# An antibody Fv against a DUF2007 protein

Our starting design is an antibody Fv whose heavy and light chains sit across the strands of its target and reach onto a neighboring helix. That target is a DUF2007 domain-containing protein from Eubacteriales. Every structure and every binding outcome here is a computational prediction, not a measurement.

The target: MLFKTELTEVFTMAEMDKIIKTLSTKGIDAATKTIDLMSGGLFENRRSSGTFGMNAEASVVYKIYVKRADLEFAKSVLATI

The starting design: VH: QVQLQESGPGLVKPSETLSLTCTVSGFSISSYSWHWVRQAPGKGLEWLGVIVGYRAALYNTPFTSRLTISVDTSKNQFSLKLSSVTAADTAVYYCARHRPIEEDHWGQGTLVTVSS VL: EIVLTQSPDFQSVTPKEKVTITCRASQSIDDSLHWYQQKPDQSPKLLIKHGDLLESGIPSRFSGSGSGTDFTLTINSLEAEDAATYYCQQSDGIRLTFGQGTKLEIK

This is the structural model for those sequences.
């Protein structure tokens, strides 16, 4: 994969989109990977305790990748967010 | 600075539940993924599972029926419960924060012995 | 599950010599391979991340190489304090795995 080095993980699409947009404004290209912690291919209903079981996205991890050469600059950009 | 410390009983009887807590200081627990790793005496490191913030846990396959990892955000702690233990569960248990671009943080480890 | 196989399991080495430890992954993990050092009665200590990126504060005699399935940790001039067990660890997915470890002793 052209963007081989993992920069960070985030847990909502909104966080991911904010980071991608900010990196783009600094000229850093990024790729993403989405991991569903609860999916096993059988799309089981998730049961959450507490107030409503409402956040299926709460079980998703978004990994963000950059080029190796951009890693240190991307880290400094993340610190501004 | 981030520090992690394991706590819990050092001795657990066979068939009972091993219960450990990791106390995190210097950082909010809800922002990261938190791991449990163990090491039986004279053996290698074995990853047990991860909790992603306070949201969801993922367990190493052999442990899916016995292991629960949970978080208490008000105490900035995450915990491990391993049910139906045997002597094979005797190990040093570590809690850790792992993140690709940041420094690793590991607790000191706590020995749990499973014995009658 | 991604299995990591280290070689050798054990090595006895003279100070100042070059040491090479290998780690093979059961499938491609790109550069998501990290190396840890563990001394007796201590927590593991990160040495190398992403195949070849030296962690801050780690002596330059340590280096890493590889991508995909085959990775190498090199100690270019062994010091007595480098006697330890070394583990590779992958983070390609959310489930982590460790190699079985390589114990390094000083002759």
């Amino acid at each position: 994969m052209l963007f081989k080095t993992e920069l960070t993980e985030v847990f909502t699409m909104a966080e991911m989109d904010k980071i991608i947009k900010t990196l783009s404004t600094k000229g850093i290209d990024a790729a993403t990977k989405t991991i569903d912690l609860m999916s096993g291919g059988l799309f089981e209903n998730r049961r959450s305790s507490g107030t409503f079981g409402m956040n299926a996205e709460a079980s998703v991890v978004y990994k963000i990748y950059v080029k190796r050469a951009d890693l240190e600059f991307a880290k400094s950009v993340l610190a501004t967010i | 600075q981030v520090q992690l410390q394991e706590s819990g009983p050092g001795l657990v009887k066979p068939s009972e539940t091993l219960s450990l807590t990791c106390t995190v200081s210097g950082f909010s627990i809800s922002s990261y993924s938190w791991h449990w790793v163990r090491q039986a005496p004279g053996k290698g490191l074995e990853w047990l599972g991860v909790i992603v913030g306070y949201r969801a846990a993922l367990y190493n396959t052999p442990f899916t029926s016995r292991l629960t990892i949970s978080v208490d955000t008000s105490k900035n702690q995450f915990s491990l419960k391993l049910s139906s233990v045997t002597a094979a569960d005797t190990a040093v248990y570590y809690c850790a924060r792992h993140r690709p671009i940041e420094e690793d943080h590991w607790g000191q480890g706590t020995l749990v012995t499973v014995s009658s | 599950e991604i299995v990591l196989t280290q070689s050798p399991d054990f090595q006895s080495v003279t100070p100042k010599e070059k040491v090479t430890i290998t780690c093979r992954a059961s499938q491609s993990i790109d550069d998501s391979l990290h190396w840890y050092q563990q001394k007796p009665d201590q927590s593991p200590k990160l040495l190398i991340k992403h195949g070849d990126l030296l962690e801050s504060g780690i002596p330059s005699r340590f280096s890493g190489s590889g991508s995909g399935t085959d990775f190498t940790l090199t100690i270019n001039s062994l010091e007595a304090e480098d006697a330890a067990t070394y583990y590779c660890q992958q983070s390609d997915g959310i489930r982590l795995t460790f190699g079985q470890g390589t114990k390094l002793e000083i002759k």

Numbering runs sequentially along each chain, and antibody residues are marked heavy or light.

Heavy Val52 rests against target Phe11, Leu37 and Val61, with heavy Arg55 alongside. Heavy Arg99 hydrogen-bonds to target Thr8, and heavy Ile101 lies against target Leu7 and Lys75. Light Asp31 and Asp52 form salt bridges with target Arg68, while light Ile94 covers target Ile35. We compare each mutant with the template, meaning the best design so far.

## Around the CDR3 loops

We begin with heavy serine 30 to threonine in CDR-H1, together with heavy glutamate 102 to tyrosine in CDR-H3. Neither original residue has a steady target contact.

The modelled interface improves, and this mutant becomes the template. Heavy Tyr102 lies against target Lys75, and heavy Thr30 grazes target Phe11. The pose shifts, bringing heavy Leu58 onto target Arg46 and heavy Tyr59 and Leu67 to target Arg47, although heavy Arg99 and light Ser91 lose hydrogen bonds. A ring may suit lysine's long hydrocarbon stem, but we cannot credit either substitution alone.

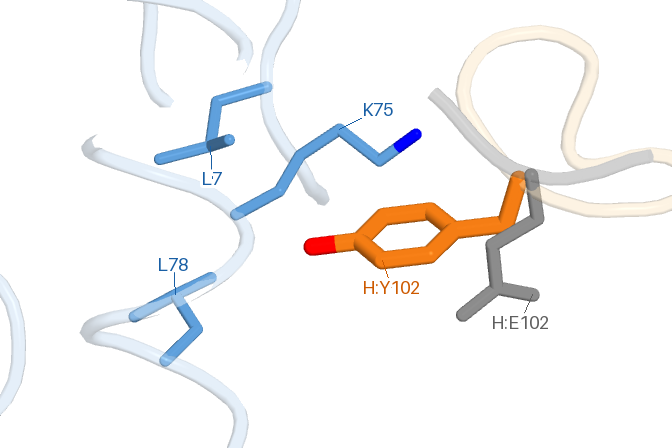
Heavy glutamate 102 (gray) to tyrosine (orange), with target Leu7, Lys75 and Leu78 in blue. Dashes in these pictures mark polar contacts in a single prediction; the discussion ignores those that don't recur across predictions.

Next comes heavy arginine 99 to aspartate. In this template, the arginine only brushes target Thr8.

The mutant is predicted to bind far more weakly, and it cannot be placed on the target with confidence. So faint a contact hardly explains that. Charge might: target Thr8 lies between Glu6 and Glu9, an acidic stretch that could attract arginine and repel aspartate.

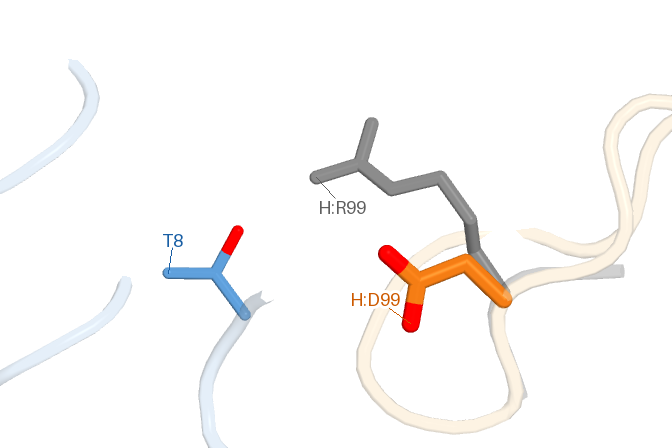
Heavy arginine 99 to aspartate, with target Thr8.

In CDR-L3, we try light serine 91 to threonine. The serine just reaches target Glu6 and Lys63.

The modelled interface deteriorates. Threonine keeps those faint contacts, but the pose moves, and heavy-chain packing against target Asn45, Arg46 and Arg47 is lost. Perhaps the added methyl group nudges the light loop and changes how the whole Fv sits.

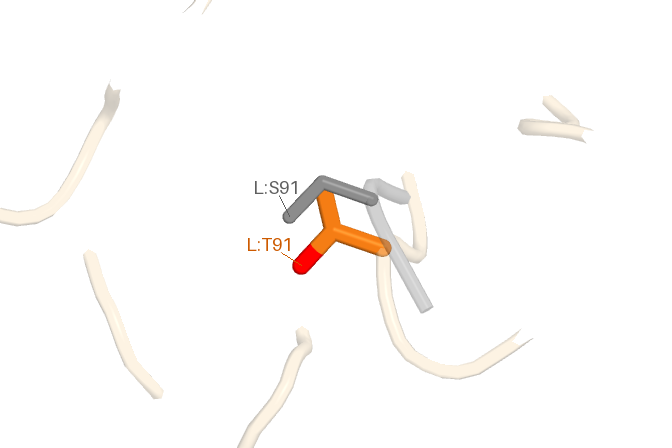
Light serine 91 to threonine, with no target residue near enough to draw.

## CDR-H2 and the light-chain contacts with target Arg68

Now take heavy tyrosine 54 to isoleucine, where the ring makes glancing contact with target Phe52.

This is predicted to be harmful. Isoleucine finds no steady partner, and contacts rearrange elsewhere, with light Ile94 leaving target Val61. A shorter, branched side chain probably cannot reach the phenylalanine as a ring does.

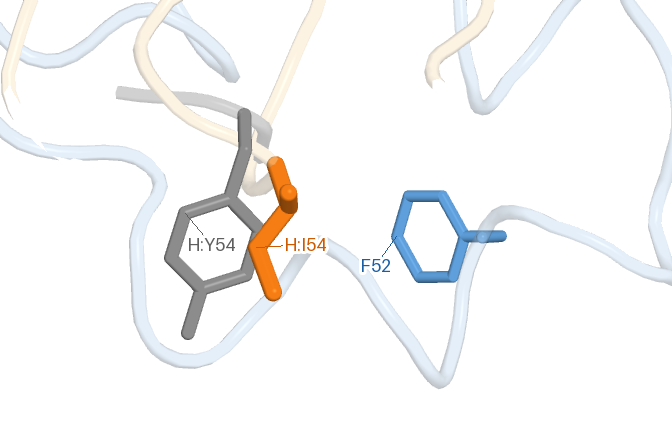
Heavy tyrosine 54 to isoleucine, with target Phe52.

What about heavy leucine 58 to lysine? The leucine leans on target Arg46.

The substitution is predicted to be harmless but no help, so the template stays. Lysine forms a salt bridge with target Glu44 and a hydrogen bond to the backbone of target Leu37. Meanwhile, heavy Thr64 leaves target Asn45, and heavy Leu67 loses its bond to target Arg47. The gains and losses plausibly cancel.

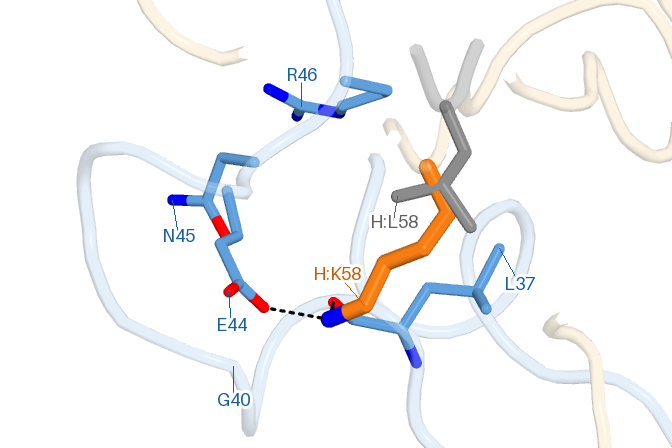
Heavy leucine 58 to lysine, with target Leu37, Glu44 and Arg46.

The next mutant pairs heavy arginine 55 to tryptophan with light leucine 53 to glutamine. The arginine rests on target Phe52 and Ala58, the leucine on target Arg68.

The modelled interface deteriorates sharply, leaving no reliable pose to inspect. Tryptophan might crowd the target, or glutamine might sacrifice useful nonpolar packing; we cannot tell which.

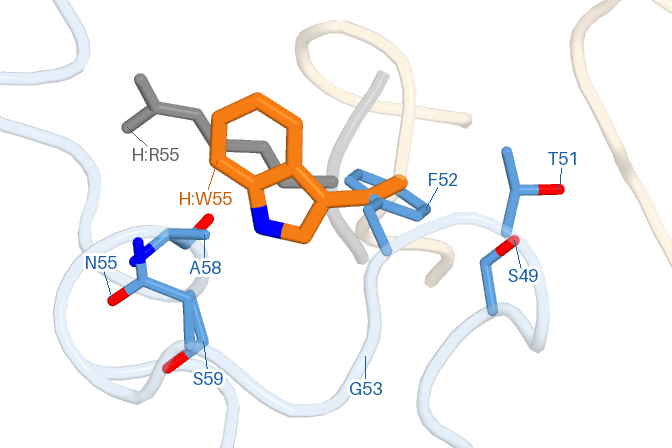
Heavy arginine 55 to tryptophan, laid onto the template's pose near target Phe52, Asn55 and Ala58.

Heavy tyrosine 54 to isoleucine now returns, alongside light aspartate 31 to tryptophan. The tyrosine grazes target Phe52, while the aspartate hydrogen-bonds to target Thr5 and pairs with target Arg68.

This mutant is predicted to bind more weakly. The pose shifts, and heavy Ile54 again lacks a partner. Light Trp31 lies against target Arg68 but makes neither polar interaction. That may cost something, although the isoleucine was already unfavorable alone.

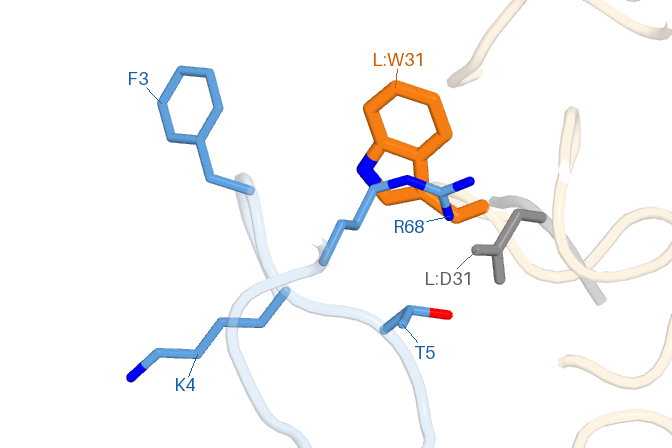
Light aspartate 31 to tryptophan, with target Phe3, Lys4, Thr5 and Arg68.

## The CDR1 loops

Consider light isoleucine 29 to valine, at a position with no steady target contact.

The mutant is predicted to bind more tightly and becomes our template. Valine has no steady contact either. However, neighboring light Asp30 now hydrogen-bonds to the backbone of target Met1, and heavy Arg99 regains its bond to target Thr8, while heavy Thr68 loses one to target Arg47. The effect seems indirect: a smaller side chain may let the loop settle differently.

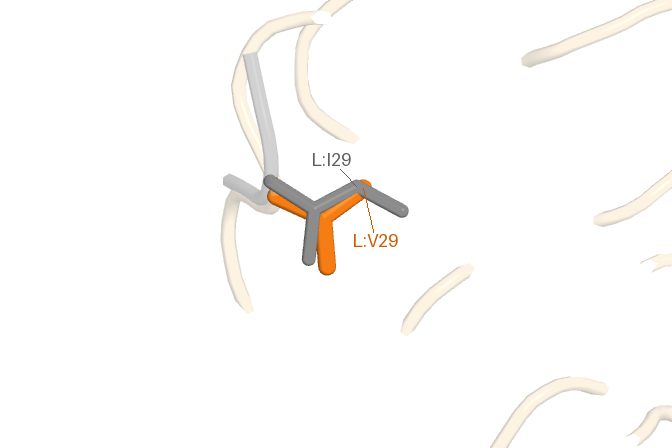
Light isoleucine 29 to valine, with no target residue close enough to show.

In CDR-H1, we combine heavy tyrosine 32 to leucine with heavy serine 33 to tyrosine. The original tyrosine brushes target Phe11, and the serine hydrogen-bonds to target Glu9.

The pair is predicted to be harmful. Both new residues press against target Glu9, and the leucine also against Phe11, but the hydrogen bond disappears. Heavy Arg99 gains a salt bridge to target Glu9, while heavy Val52, Tyr59 and Ile101 each lose packing. The local gains may come at the expense of the wider fit.

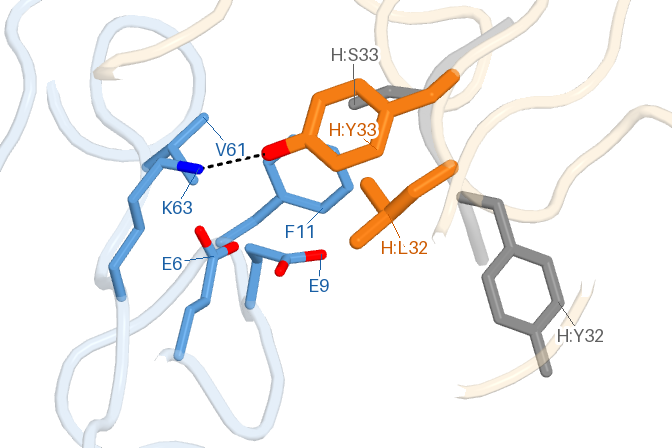
Heavy tyrosine 32 to leucine and serine 33 to tyrosine, with target Glu9 and Phe11.

## Across the heavy-chain loops

Here is heavy tyrosine 54 to serine. In the current template, the ring sits against target Phe52.

The modelled interface deteriorates. Serine makes no lasting contact, heavy Tyr59 leaves target Arg47, and heavy Arg99 loses its hydrogen bond. As with isoleucine, the likely problem is the missing ring contact.

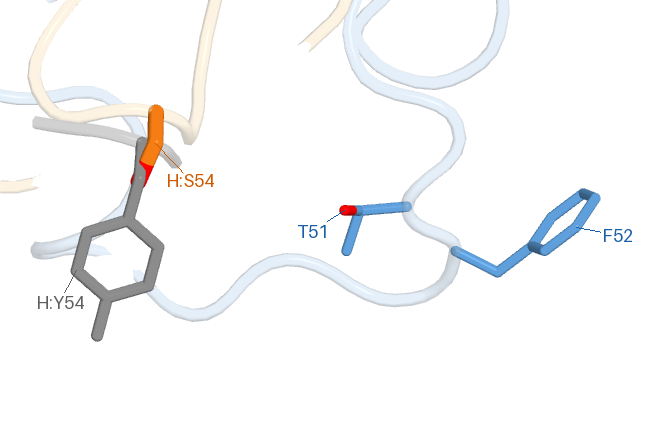
Heavy tyrosine 54 to serine, with target Thr51 and Phe52.

Now we join heavy arginine 55 to serine with heavy isoleucine 101 to phenylalanine. The arginine touches target Ala58. The isoleucine nestles among target Thr5, Leu71 and Lys75, with a backbone hydrogen bond to that lysine.

This mutant is predicted to bind much more weakly. Serine only skims target Asn55 and Ala58. Phenylalanine keeps the packing against target Leu71 and Lys75, but trades Thr5 for Leu7 and loses the backbone bond. Too little reach at one site, or too much bulk at the other, could be responsible.

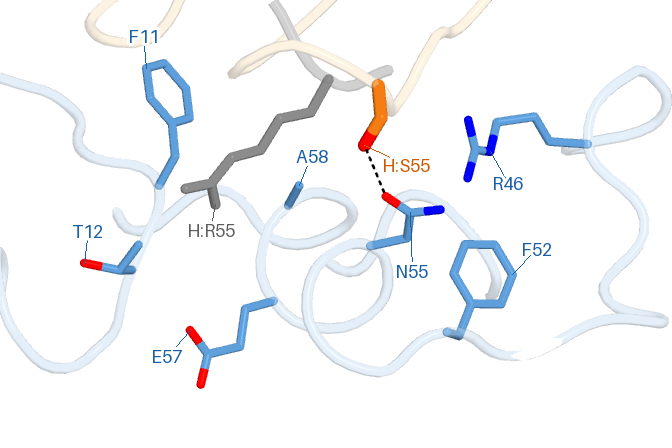
Heavy arginine 55 to serine, with target Phe52, Asn55 and Ala58.

Another pairing is heavy alanine 57 to tryptophan with heavy isoleucine 101 to glutamine. The alanine lightly touches target Asn45, Arg46 and Arg47; the isoleucine again starts among target Thr5, Leu71 and Lys75.

The combination is predicted to be very harmful. Tryptophan merely grazes target Arg47 and Asn55. Glutamine looks well connected, hydrogen-bonding to target Thr5 and the backbone of Glu6, although heavy Tyr59 and Arg99 lose contacts. The contacts do not readily explain so large a drop. Burying a polar amide or accommodating the large ring may be costly.

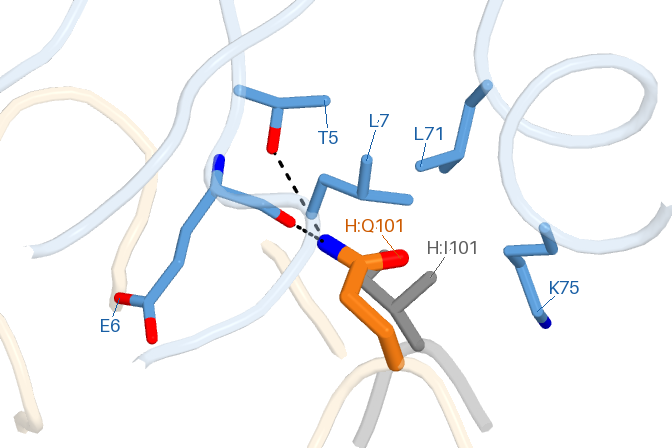
Heavy isoleucine 101 to glutamine, with target Thr5, Glu6, Leu7, Leu71 and Lys75.

Suppose we make heavy tyrosine 54 to glycine and heavy tyrosine 102 to glycine. These rings rest on target Phe52 and Lys75, respectively.

The modelled interface deteriorates. Neither glycine holds a contact, and heavy Ile101 loses its packing against target Thr5 and its backbone bond to Lys75. Heavy Pro100 picks up target Glu6 and Thr8, apparently too little to offset the missing rings and perhaps looser loops.

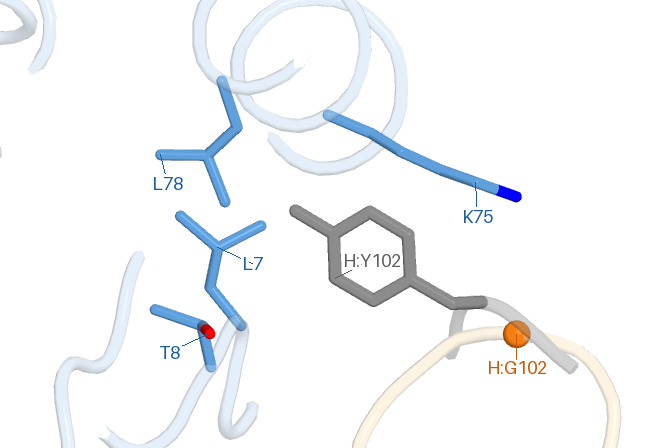
Heavy tyrosine 102 to glycine, with target Leu7, Thr8, Lys75 and Leu78.

Next, heavy tyrosine 32 to leucine comes with heavy arginine 99 to threonine. The tyrosine skims target Phe11, and the arginine hydrogen-bonds to target Thr8.

The mutant is predicted to bind far more weakly. Leucine keeps the faint contact, but threonine has no steady partner. Losing arginine's reach and charge is a plausible cause, though the leucine may contribute.

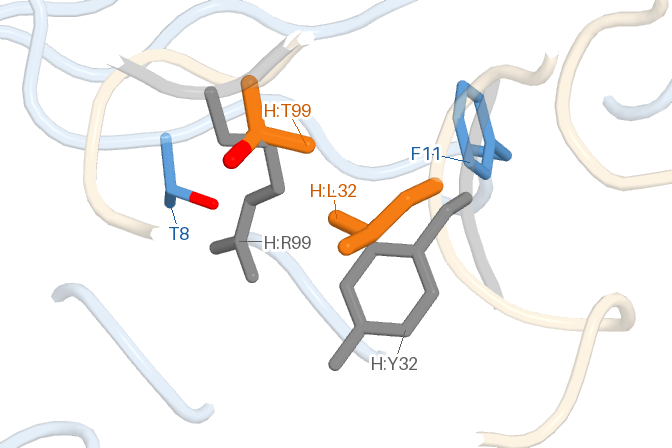
Heavy tyrosine 32 to leucine and arginine 99 to threonine, with target Thr8 and Phe11.

We also try heavy serine 33 to tyrosine with heavy arginine 99 to glycine. The originals hydrogen-bond to target Glu9 and Thr8, respectively.

The modelled interface deteriorates severely. This time the tyrosine keeps the bond to target Glu9 and adds packing against Glu9 and Phe11. Glycine holds no contact, and heavy Ile101 loses much of its grip. Together with the aspartate and threonine mutants, this suggests that the acidic strand favors a long, positive side chain.

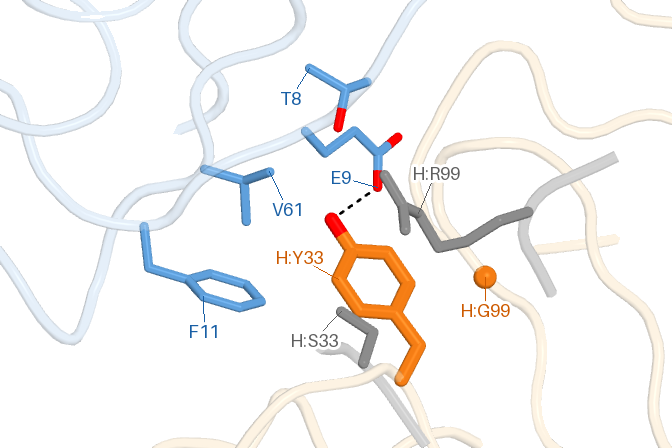
Heavy serine 33 to tyrosine and arginine 99 to glycine, with target Thr8, Glu9, Phe11 and Val61.

## The light chain at the target's N-terminus

Here we combine light aspartate 30 to tyrosine with light histidine 50 to asparagine. The aspartate bonds to the backbone of target Met1. The histidine lies against target Thr5 and makes a backbone hydrogen bond to target Arg68.

The pair is predicted to be strongly harmful. Tyrosine finds no stable contact, and asparagine keeps only the backbone bond. Heavy Tyr59, Arg99 and Ile101 lose contacts too, so one or both original residues may help position the whole Fv.

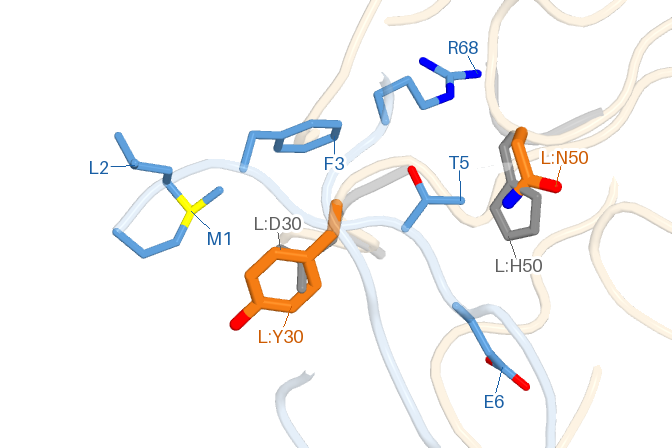
Light aspartate 30 to tyrosine and histidine 50 to asparagine, with target Met1, Thr5 and Arg68.

## The whole interface

The best design carries heavy serine 30 to threonine, heavy glutamate 102 to tyrosine and light isoleucine 29 to valine. It is predicted to bind far more tightly than the start, with moderate confidence in the modelled interface.

Its sequence: VH: QVQLQESGPGLVKPSETLSLTCTVSGFSITSYSWHWVRQAPGKGLEWLGVIVGYRAALYNTPFTSRLTISVDTSKNQFSLKLSSVTAADTAVYYCARHRPIYEDHWGQGTLVTVSS VL: EIVLTQSPDFQSVTPKEKVTITCRASQSVDDSLHWYQQKPDQSPKLLIKHGDLLESGIPSRFSGSGSGTDFTLTINSLEAEDAATYYCQQSDGIRLTFGQGTKLEIK

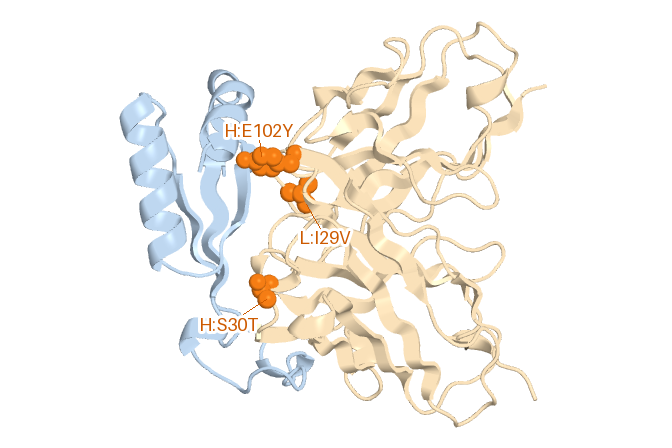
The final complex, with the target pale blue, the binder pale orange and side chains that differ from the start as orange spheres.

So what does this target want? Along its acidic strand, the predictions favor a long, positive arginine at heavy 99 for target Thr8 and, less certainly, a small hydrogen-bonding serine at heavy 33 for target Glu9. They favor an aromatic ring at heavy 54 for target Phe52. Against the helix bearing target Lys75, they favor aliphatic heavy Ile101 and aromatic heavy Tyr102, though that evidence comes from paired substitutions, as does the case for keeping heavy Arg55, light Asp30 and light His50.

The best model also meets target Arg68 with acidic light Asp31 and Asp52, and covers target Leu37 and Val61 with nonpolar heavy Val52 and light Ile94. Of those antibody positions, only light 31 is varied here. Behind the contacts, the predictions prefer valine to isoleucine at light 29.

They argue against a negative charge at heavy 99, stripping away the contacting rings, and threonine at light 91. They also counsel caution with new bulk or extra hydrogen bonds, because a residue can gain contacts while the modelled interface as a whole deteriorates.